User: The target is an aminoglycoside phosphotransferase domain-containing protein from Aspergillaceae, and the binder is a nanobody.
Target sequence: MEPMISPVSDPHSRDLEGDFPLDGRNLDSVTDEALAGFLESAPVLHKLGATKVVRLSRHLVMKGGGSVLPCEAETLNFVASKTGIRAPRVHRAFQVEDETQYFGTKGYIVMDFIAG
Starting nanobody, numbered sequentially along its chain: QVQLVESGGGLVQAGGSLRLSCAASGRTSSIKTMGWFRQAPGKEREFVAAINLENGSTYYADSVKGRFTISRDNAKNTVYLQMNSLKPEDTAVYYCAAAARRGSPSSVKIVDLYWGQGTQVTVSS

Backbone model:
């Protein structure tokens, strides 16, 4: 008999848990530079033009792109704090230089992953 | 630390003109791009125009091309937005923005965005 996988553990769920770049890491210990790199390597949930949403962990996603600005992060946090609607909380926002963008920057917002 | 101060907003009739100014102060040598965004009530902040301070290249949102001109005076660290042929849909709070490098040794060049407090532009029909 195979000594392998427990049937209680969803094999797909376990693979997802083991594949995220922030597995075993606290977000506070991760630099903005490292987060920018994960936009290129983390599992992609959604892509629309130059904007991507990637999974950082079971609980976190990151949105990145040239049209991503700090005011989007402020709006999300307002909704989370003022309504009874469950909305993602923003944990980090930052910008990098990107000469291909109209303002010369690419923005990054780390927020809750909300399943469903 | 970078501070941005806008001026020149106000009320103007459709077809009229306004000139916005943005003066930067503080650690201005780190600024690589300056420009303008705007935000109308109930809308997200949107890009209007930018100028690359290193090479002078300019960029415009499609909605303002041919009507708005961004320019600079590097001696004063001031950028201007000349707004001509104004329309009611140009009504918004206009924000000056600057992207300034942190000077990281990394190949990933983190920038900080700085914003002015905004200046209201209202275009009456």
The structures here are computed, and so is every binding effect: each is a prediction, not a measurement. Take A98L/A99R in CDR3 first. How does that design compare with the starting nanobody, our first baseline?

Reply: It is predicted to bind far worse, so the baseline stays. In the baseline, A98 and A99 are small side chains that only graze the target, A98 at F103 and A99 at F103 and T105. With L98 and R99 the model no longer settles on a trustworthy bound arrangement, so there are no new contacts to read. Two larger side chains, one of them charged, may simply not fit here, but the pair doesn't show which one matters more.

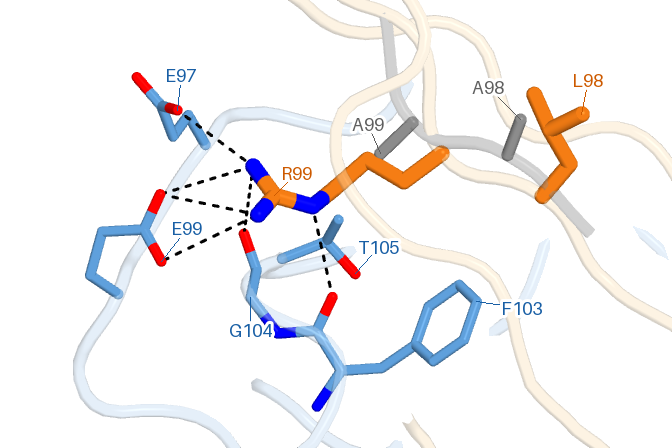
A98L and A99R near target residues E97, E99, F103, G104 and T105, with old side chains in gray, new ones in orange and the target's residues in blue. Throughout, dashed lines are the polar contacts of just the one model drawn; the discussion ignores those that don't recur across predictions.

User: Next, N55S in CDR2 with V108L in CDR3. What do they do?

Reply: Together they are predicted to be advantageous, and this design becomes the baseline. Position 55 has no steady contact with the target before or after. V108 lies against the target's E33 and V96, and L108 keeps both while adding D32. A likely reason is leucine's greater reach, though N55S isn't tested alone. There is a price: the binder's R102 loses its salt bridge with the target's D32, and I110 loses contact with D32 and E33.

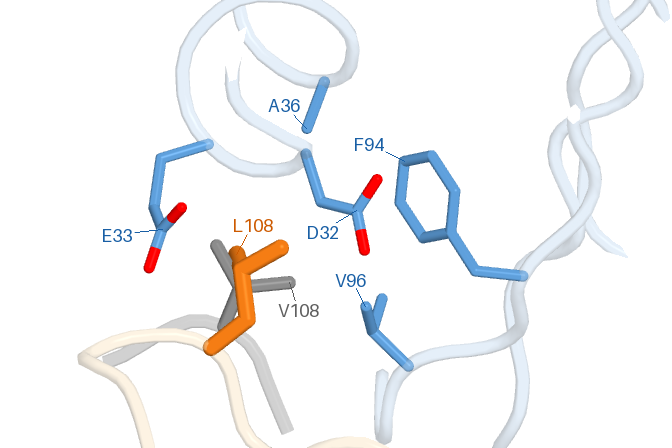
V108L near target residues D32, E33, A36, F94 and V96, with the old binder laid onto the new pose.

User: What if L108 becomes isoleucine and its neighbor K109 becomes leucine, L108I/K109L?

Reply: That is computed to be strongly unfavorable, and the baseline is kept. I108 still touches the target's E33 and V96 but loses D32. L109 keeps the backbone hydrogen bond with E97 and still rests against it. What disappears is lysine's positive charge beside an acidic residue, which may hurt. Even so, the contacts look too similar to explain so large a drop.

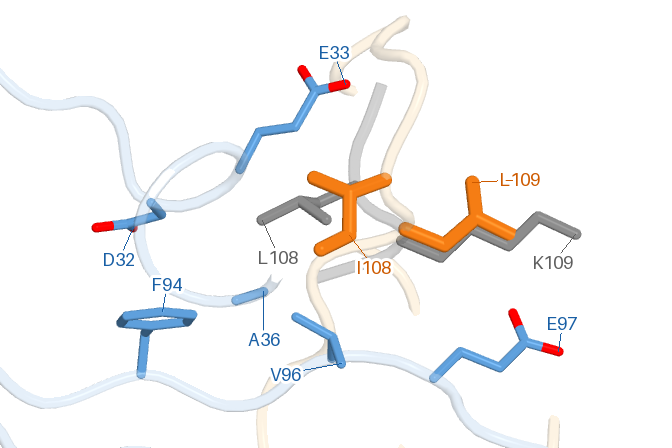
L108I and K109L near target residues D32, E33, A36, F94, V96 and E97.

User: And Y59F in CDR2 combined with R101F in CDR3?

Reply: This design is inferior to the baseline by the score, so neither mutation is carried forward. F59 still lies against the target's Y102, much as Y59 does. R101 changes more: in the baseline it forms a salt bridge with the target's E97, while F101 has no steady contact at all. Losing that charge pairing is the likelier cause, although the two mutations aren't separated.

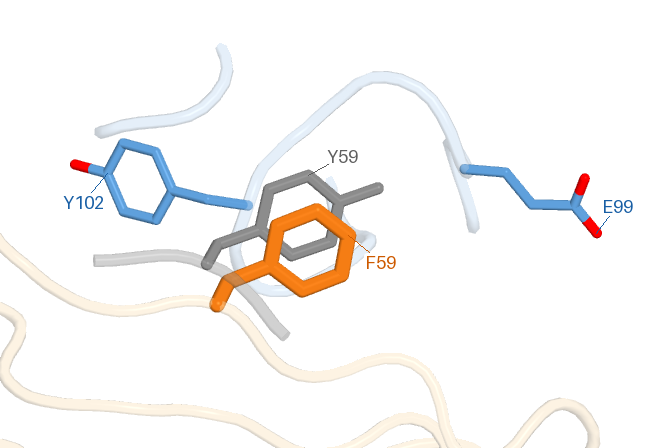
Y59F near target residues E99 and Y102.

User: Now a single mutation in CDR3, A97Y. Does the target have room for a tyrosine there?

Reply: Apparently not: it is predicted to bind worse, and A97 stays. A97 sits against the target's F103. Y97 loses that contact and only brushes P70, while the whole pose shifts. The binder's T33 and F37 also come away from F103. R45 gains a salt bridge with the target's E74, but that doesn't make up the difference. The inference is that tyrosine is too bulky for this spot.

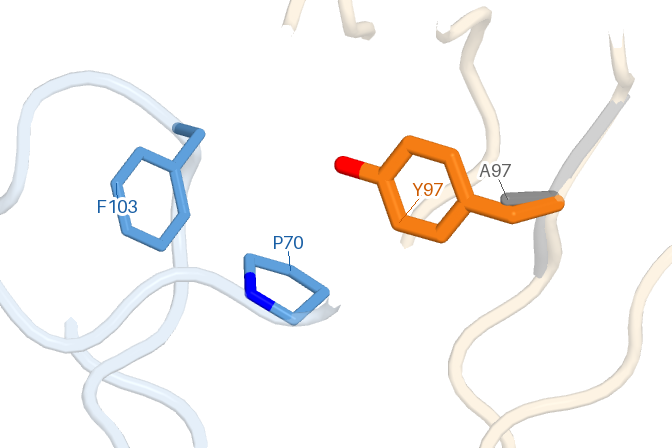
A97Y near target residues P70 and F103, with the old binder laid onto the new pose.

User: How about A99V/V111E, both in CDR3?

Reply: The pair is predicted to be severely damaging, and the baseline is unchanged. V99 makes fuller contact with the target's F103 and T105 than A99 does. E111 keeps the backbone hydrogen bond with Q95 that V111 makes, and adds hydrogen bonds to T105 and to the backbone of E97. It also puts a negative charge close to E97's own, and that repulsion is a plausible reason for the loss.

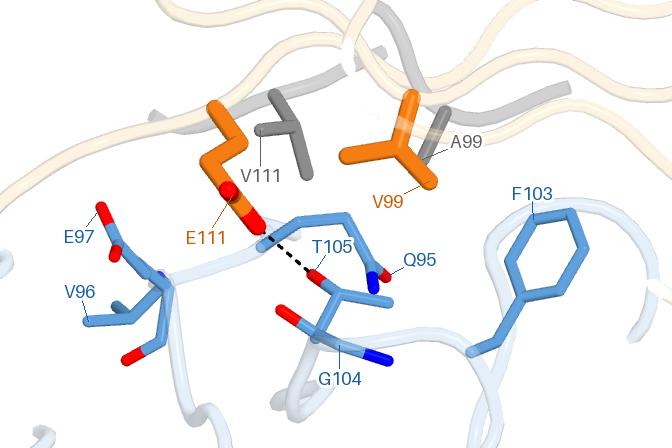
A99V and V111E near target residues Q95, V96, E97, F103, G104 and T105.

User: Then try the opposite charge, V111K, together with S106G.

Reply: This is also expected to hurt badly, so the baseline holds. In it, S106 hydrogen-bonds to the target's E33, and V111 pairs backbone to backbone with Q95 while its side chain touches Q95, V96, E97 and T105. The new design has no reliable pose, so the fate of those contacts is unknown. Position 111 may disfavor a charge of either sign, but S106G could contribute too.

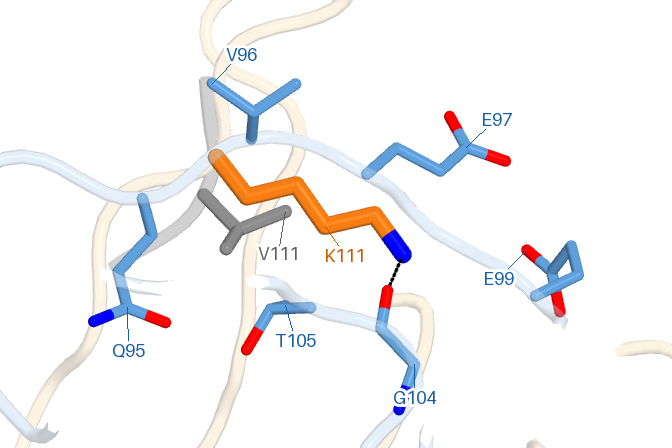
V111K near target residues Q95, V96, E97, E99, G104 and T105.

User: Staying in CDR3, what does S107P/L113I do?

Reply: It is predicted to bind better than the baseline and replaces it. S107 hydrogen-bonds to the target's E33 through both backbone and side chain. P107 gives those bonds up and rests against E33 instead. I113 touches the same target residues as L113: P70, Q95 and F103. The contacts don't account for the gain. Proline's rigidity may help hold the loop in shape, but that is only an inference.

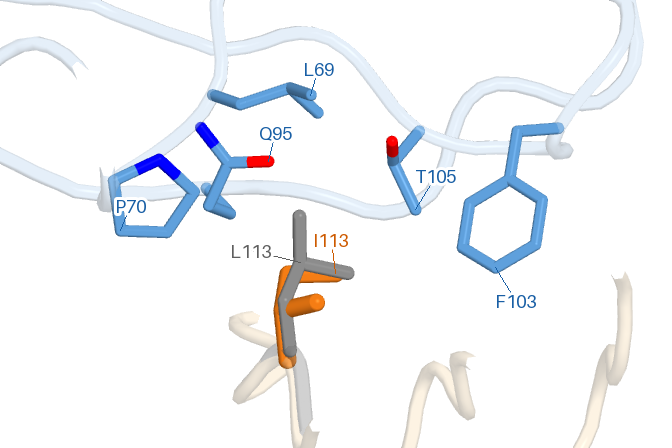
L113I near target residues L69, P70, Q95, F103 and T105.

User: Next is I110H, on its own. Does a polar ring suit that part of CDR3?

Reply: Yes, it is computed to be favorable, and H110 joins the baseline. I110 has only loose contact with the target's D32, F94, Q95 and V96. H110 hydrogen-bonds to D32 and lies more firmly against D32 and F94. A polar side chain probably suits the acidic D32 better than a greasy one, and since nothing else changes, the credit belongs to this mutation.

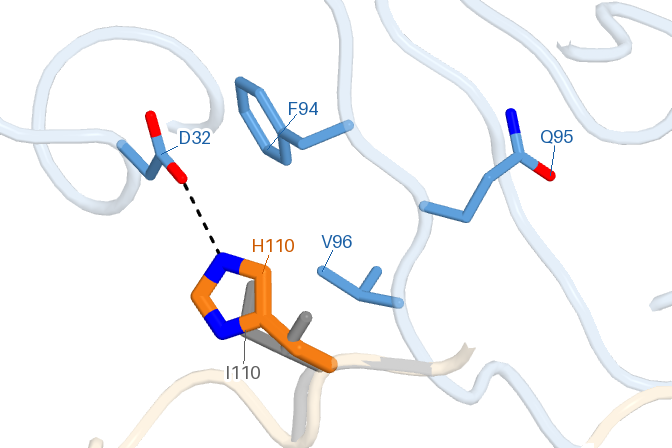
I110H near target residues D32, F94, Q95 and V96.

User: What about larger side chains at two CDR3 positions, A99I/V111Y?

Reply: That design is far inferior by the score, and the baseline remains. A99 lies against the target's F103, and V111 holds its place along Q95, V96, E97 and T105. With I99 and Y111, the model finds no dependable way to dock the binder. Added bulk is the obvious suspect, but the pair can't say at which position.

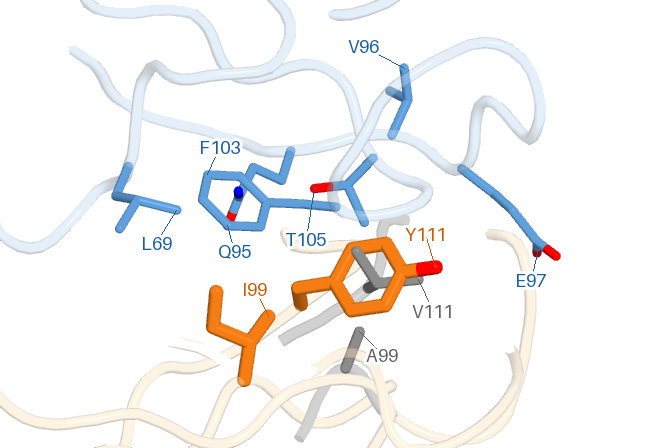
A99I and V111Y near target residues L69, Q95, V96, E97, F103 and T105.

User: And A97Y again, this time with H110Y?

Reply: Predicted to bind worse, so both are dropped. Y110 looks like a good stand-in for H110, keeping the hydrogen bond to the target's D32 and the contacts with D32 and F94. Y97, however, has no steady contact, and the binder's T33 and F37 again lose F103. As A97Y also hurts alone on an earlier baseline, position 97 is the likelier culprit.

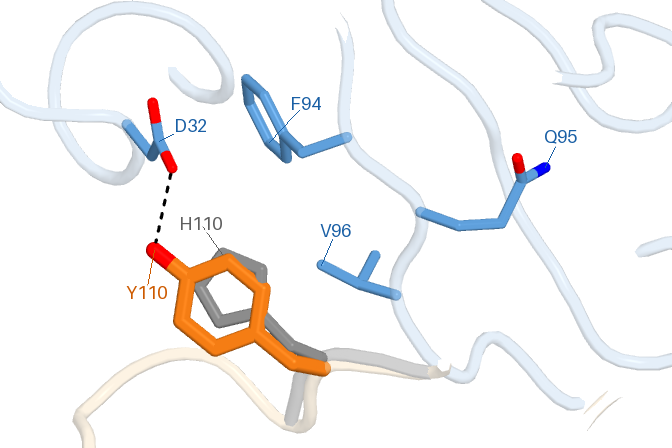
H110Y near target residues D32, F94, Q95 and V96.

User: Consider T33I in CDR1 with I113V in CDR3.

Reply: This one is predicted to be damaging, and the baseline stands. I33 keeps T33's contact with the target's F103 and adds G104, while V113 still touches P70 and Q95. The losses are elsewhere: the binder's K32 gives up its hydrogen bond to the backbone of G104, and R101 no longer lies against E97. Valine's smaller size may weaken the fit at 113, but the contacts leave the cause open.

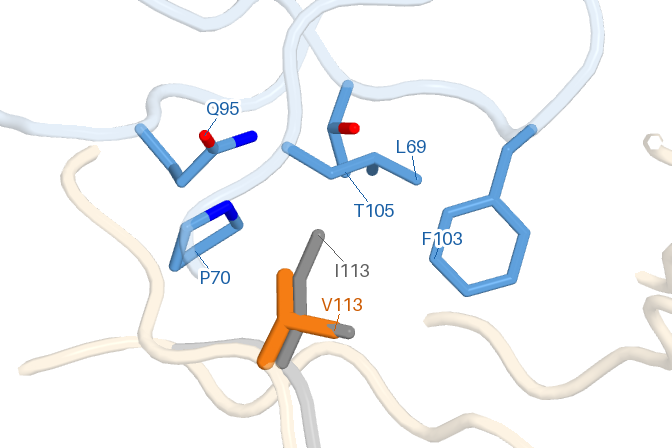
I113V near target residues L69, P70, Q95, F103 and T105.

User: What happens with A97L/V111D?

Reply: The prediction is much worse binding, with no change of baseline. A97 touches the target's F103, and V111 lies along the strand residues Q95 to E97. No credible pose emerges for L97 and D111. An acid at 111 would sit in a region that includes the acidic E97, which probably hurts, though the bulkier L97 may share the blame.

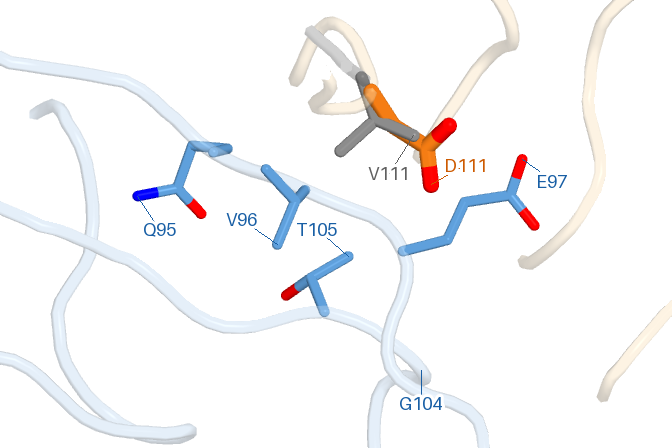
V111D near target residues Q95, V96, E97, G104 and T105, laid onto the earlier design's pose.

User: Then a milder swap at 111, V111L, with K32N in CDR1?

Reply: It is still predicted to bind worse, and the baseline is kept. L111 retains the backbone pairing with the target's Q95 and touches V96, E97 and T105, but its side chain loses Q95. K32 lies against E97 and hydrogen-bonds to the backbone of G104, whereas N32 only grazes both residues. The shorter, uncharged asparagine may contribute, as may the changed shape at 111.

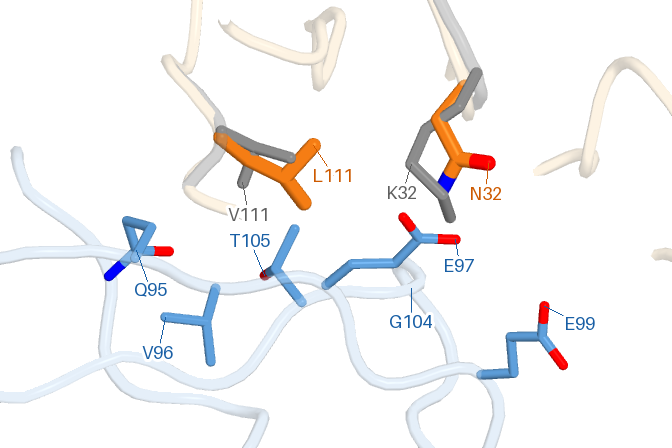
K32N and V111L near target residues Q95, V96, E97, E99, G104 and T105.

User: Now A50I in CDR2 with V111G in CDR3.

Reply: Far worse, according to the prediction, so neither is adopted. A50 is a small residue against the target's F103, and V111 has its usual place beside Q95, V96, E97 and T105. The variant gives no pose worth interpreting. Glycine has no side chain to make V111's contacts, and isoleucine adds bulk at 50; either could be at fault.

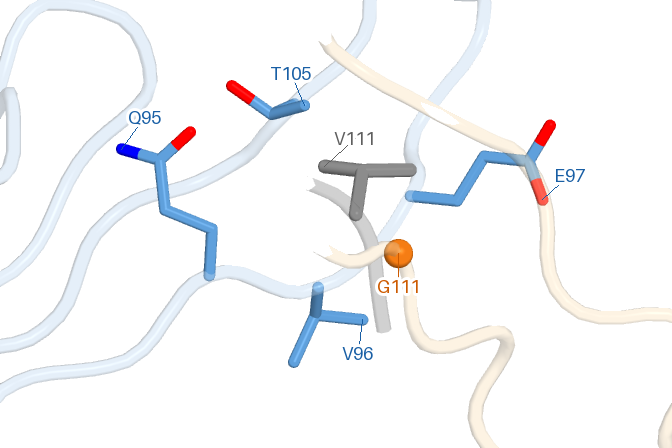
V111G near target residues Q95, V96, E97 and T105.

User: Two neighbors in CDR1 next: K32G/T33N.

Reply: These are predicted to be tolerated, scoring about level with the baseline, which is retained. G32 loses the hydrogen bond to G104's backbone and barely meets the target's E97. N33 leaves F103 but hydrogen-bonds to E99. That new polar contact may offset what is lost.

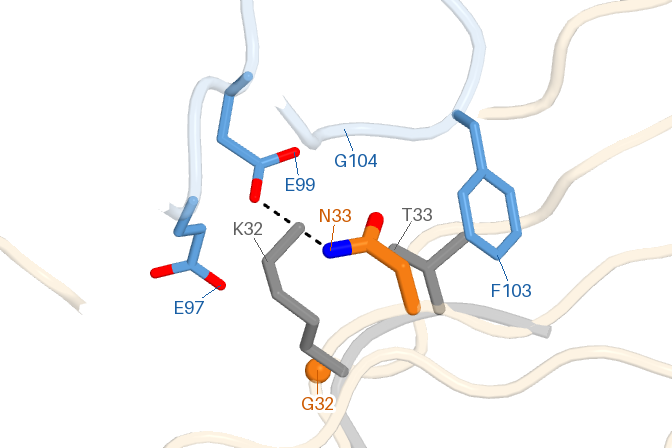
K32G and T33N near target residues E97, E99, F103 and G104.

User: And A99V/H110Y, both in CDR3?

Reply: Together they are predicted to be advantageous, and they enter the baseline. V99 keeps A99's contact with the target's F103 and adds T105, plausibly because it is slightly larger and still nonpolar. Y110 preserves H110's hydrogen bond to D32 and its contacts with D32 and F94. K32's hydrogen bond to G104 is lost, so the gain isn't uniform, and the pair doesn't divide the credit.

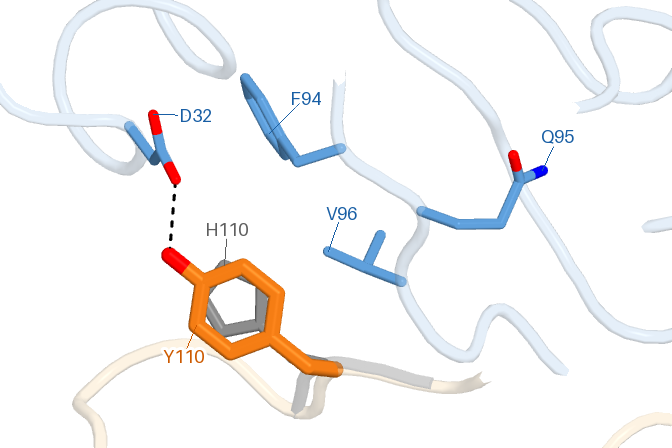
H110Y near target residues D32, F94, Q95 and V96.

User: Which design ends up best overall?

Reply: That last one. It carries N55S, S107P, V108L, A99V, I110Y and L113I relative to the start, and is predicted to bind far better than the starting nanobody, with a confident modelled interface.
Final design: QVQLVESGGGLVQAGGSLRLSCAASGRTSSIKTMGWFRQAPGKEREFVAAINLESGSTYYADSVKGRFTISRDNAKNTVYLQMNSLKPEDTAVYYCAAVARRGSPSPLKYVDIYWGQGTQVTVSS

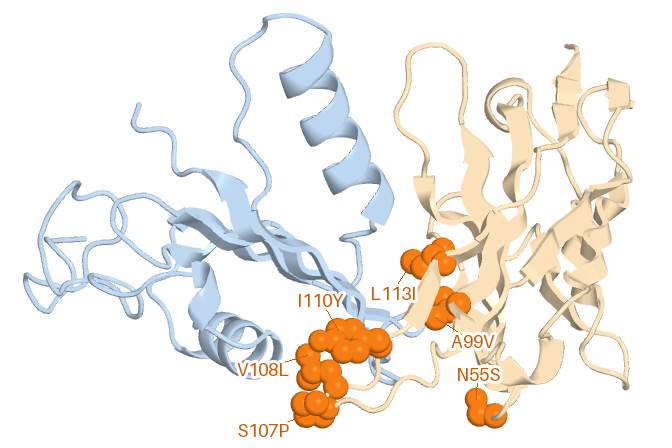
The whole final complex, with the target in pale blue, the binder in pale orange and the side chains that differ from the start as orange spheres.

User: So what does this target want from a binder?

Reply: The predictions favor a CDR3 that runs along the target's Q95 to E97 strand, with K109 and V111 pairing to it through their backbones. Valine is the safest choice at 111: glutamate, lysine, tyrosine, aspartate, leucine and glycine all appear in losing designs, though always beside a second mutation.

Around the target's F103, they favor compact side chains. Alanine suits 97, where tyrosine hurts even alone, and A50 is best left small. Valine works at 99, while arginine and isoleucine there occur only in failed pairs. Isoleucine serves at 113, next to P70, Q95 and F103.

Near the target's D32, position 110 wants a ring that can hydrogen-bond, histidine or tyrosine, and 108 does well with leucine. Facing the acidic E97, positive charge looks useful at 101 and probably 109. K32 also forms a salt bridge with E97 in the final model, yet the K32G/T33N result suggests it is replaceable.

What to avoid, on these predictions, is bulk at 97, a new acid near E97, and losing R101's charge. Where mutations were only tried in pairs, treat the lesson as a lead to test one change at a time.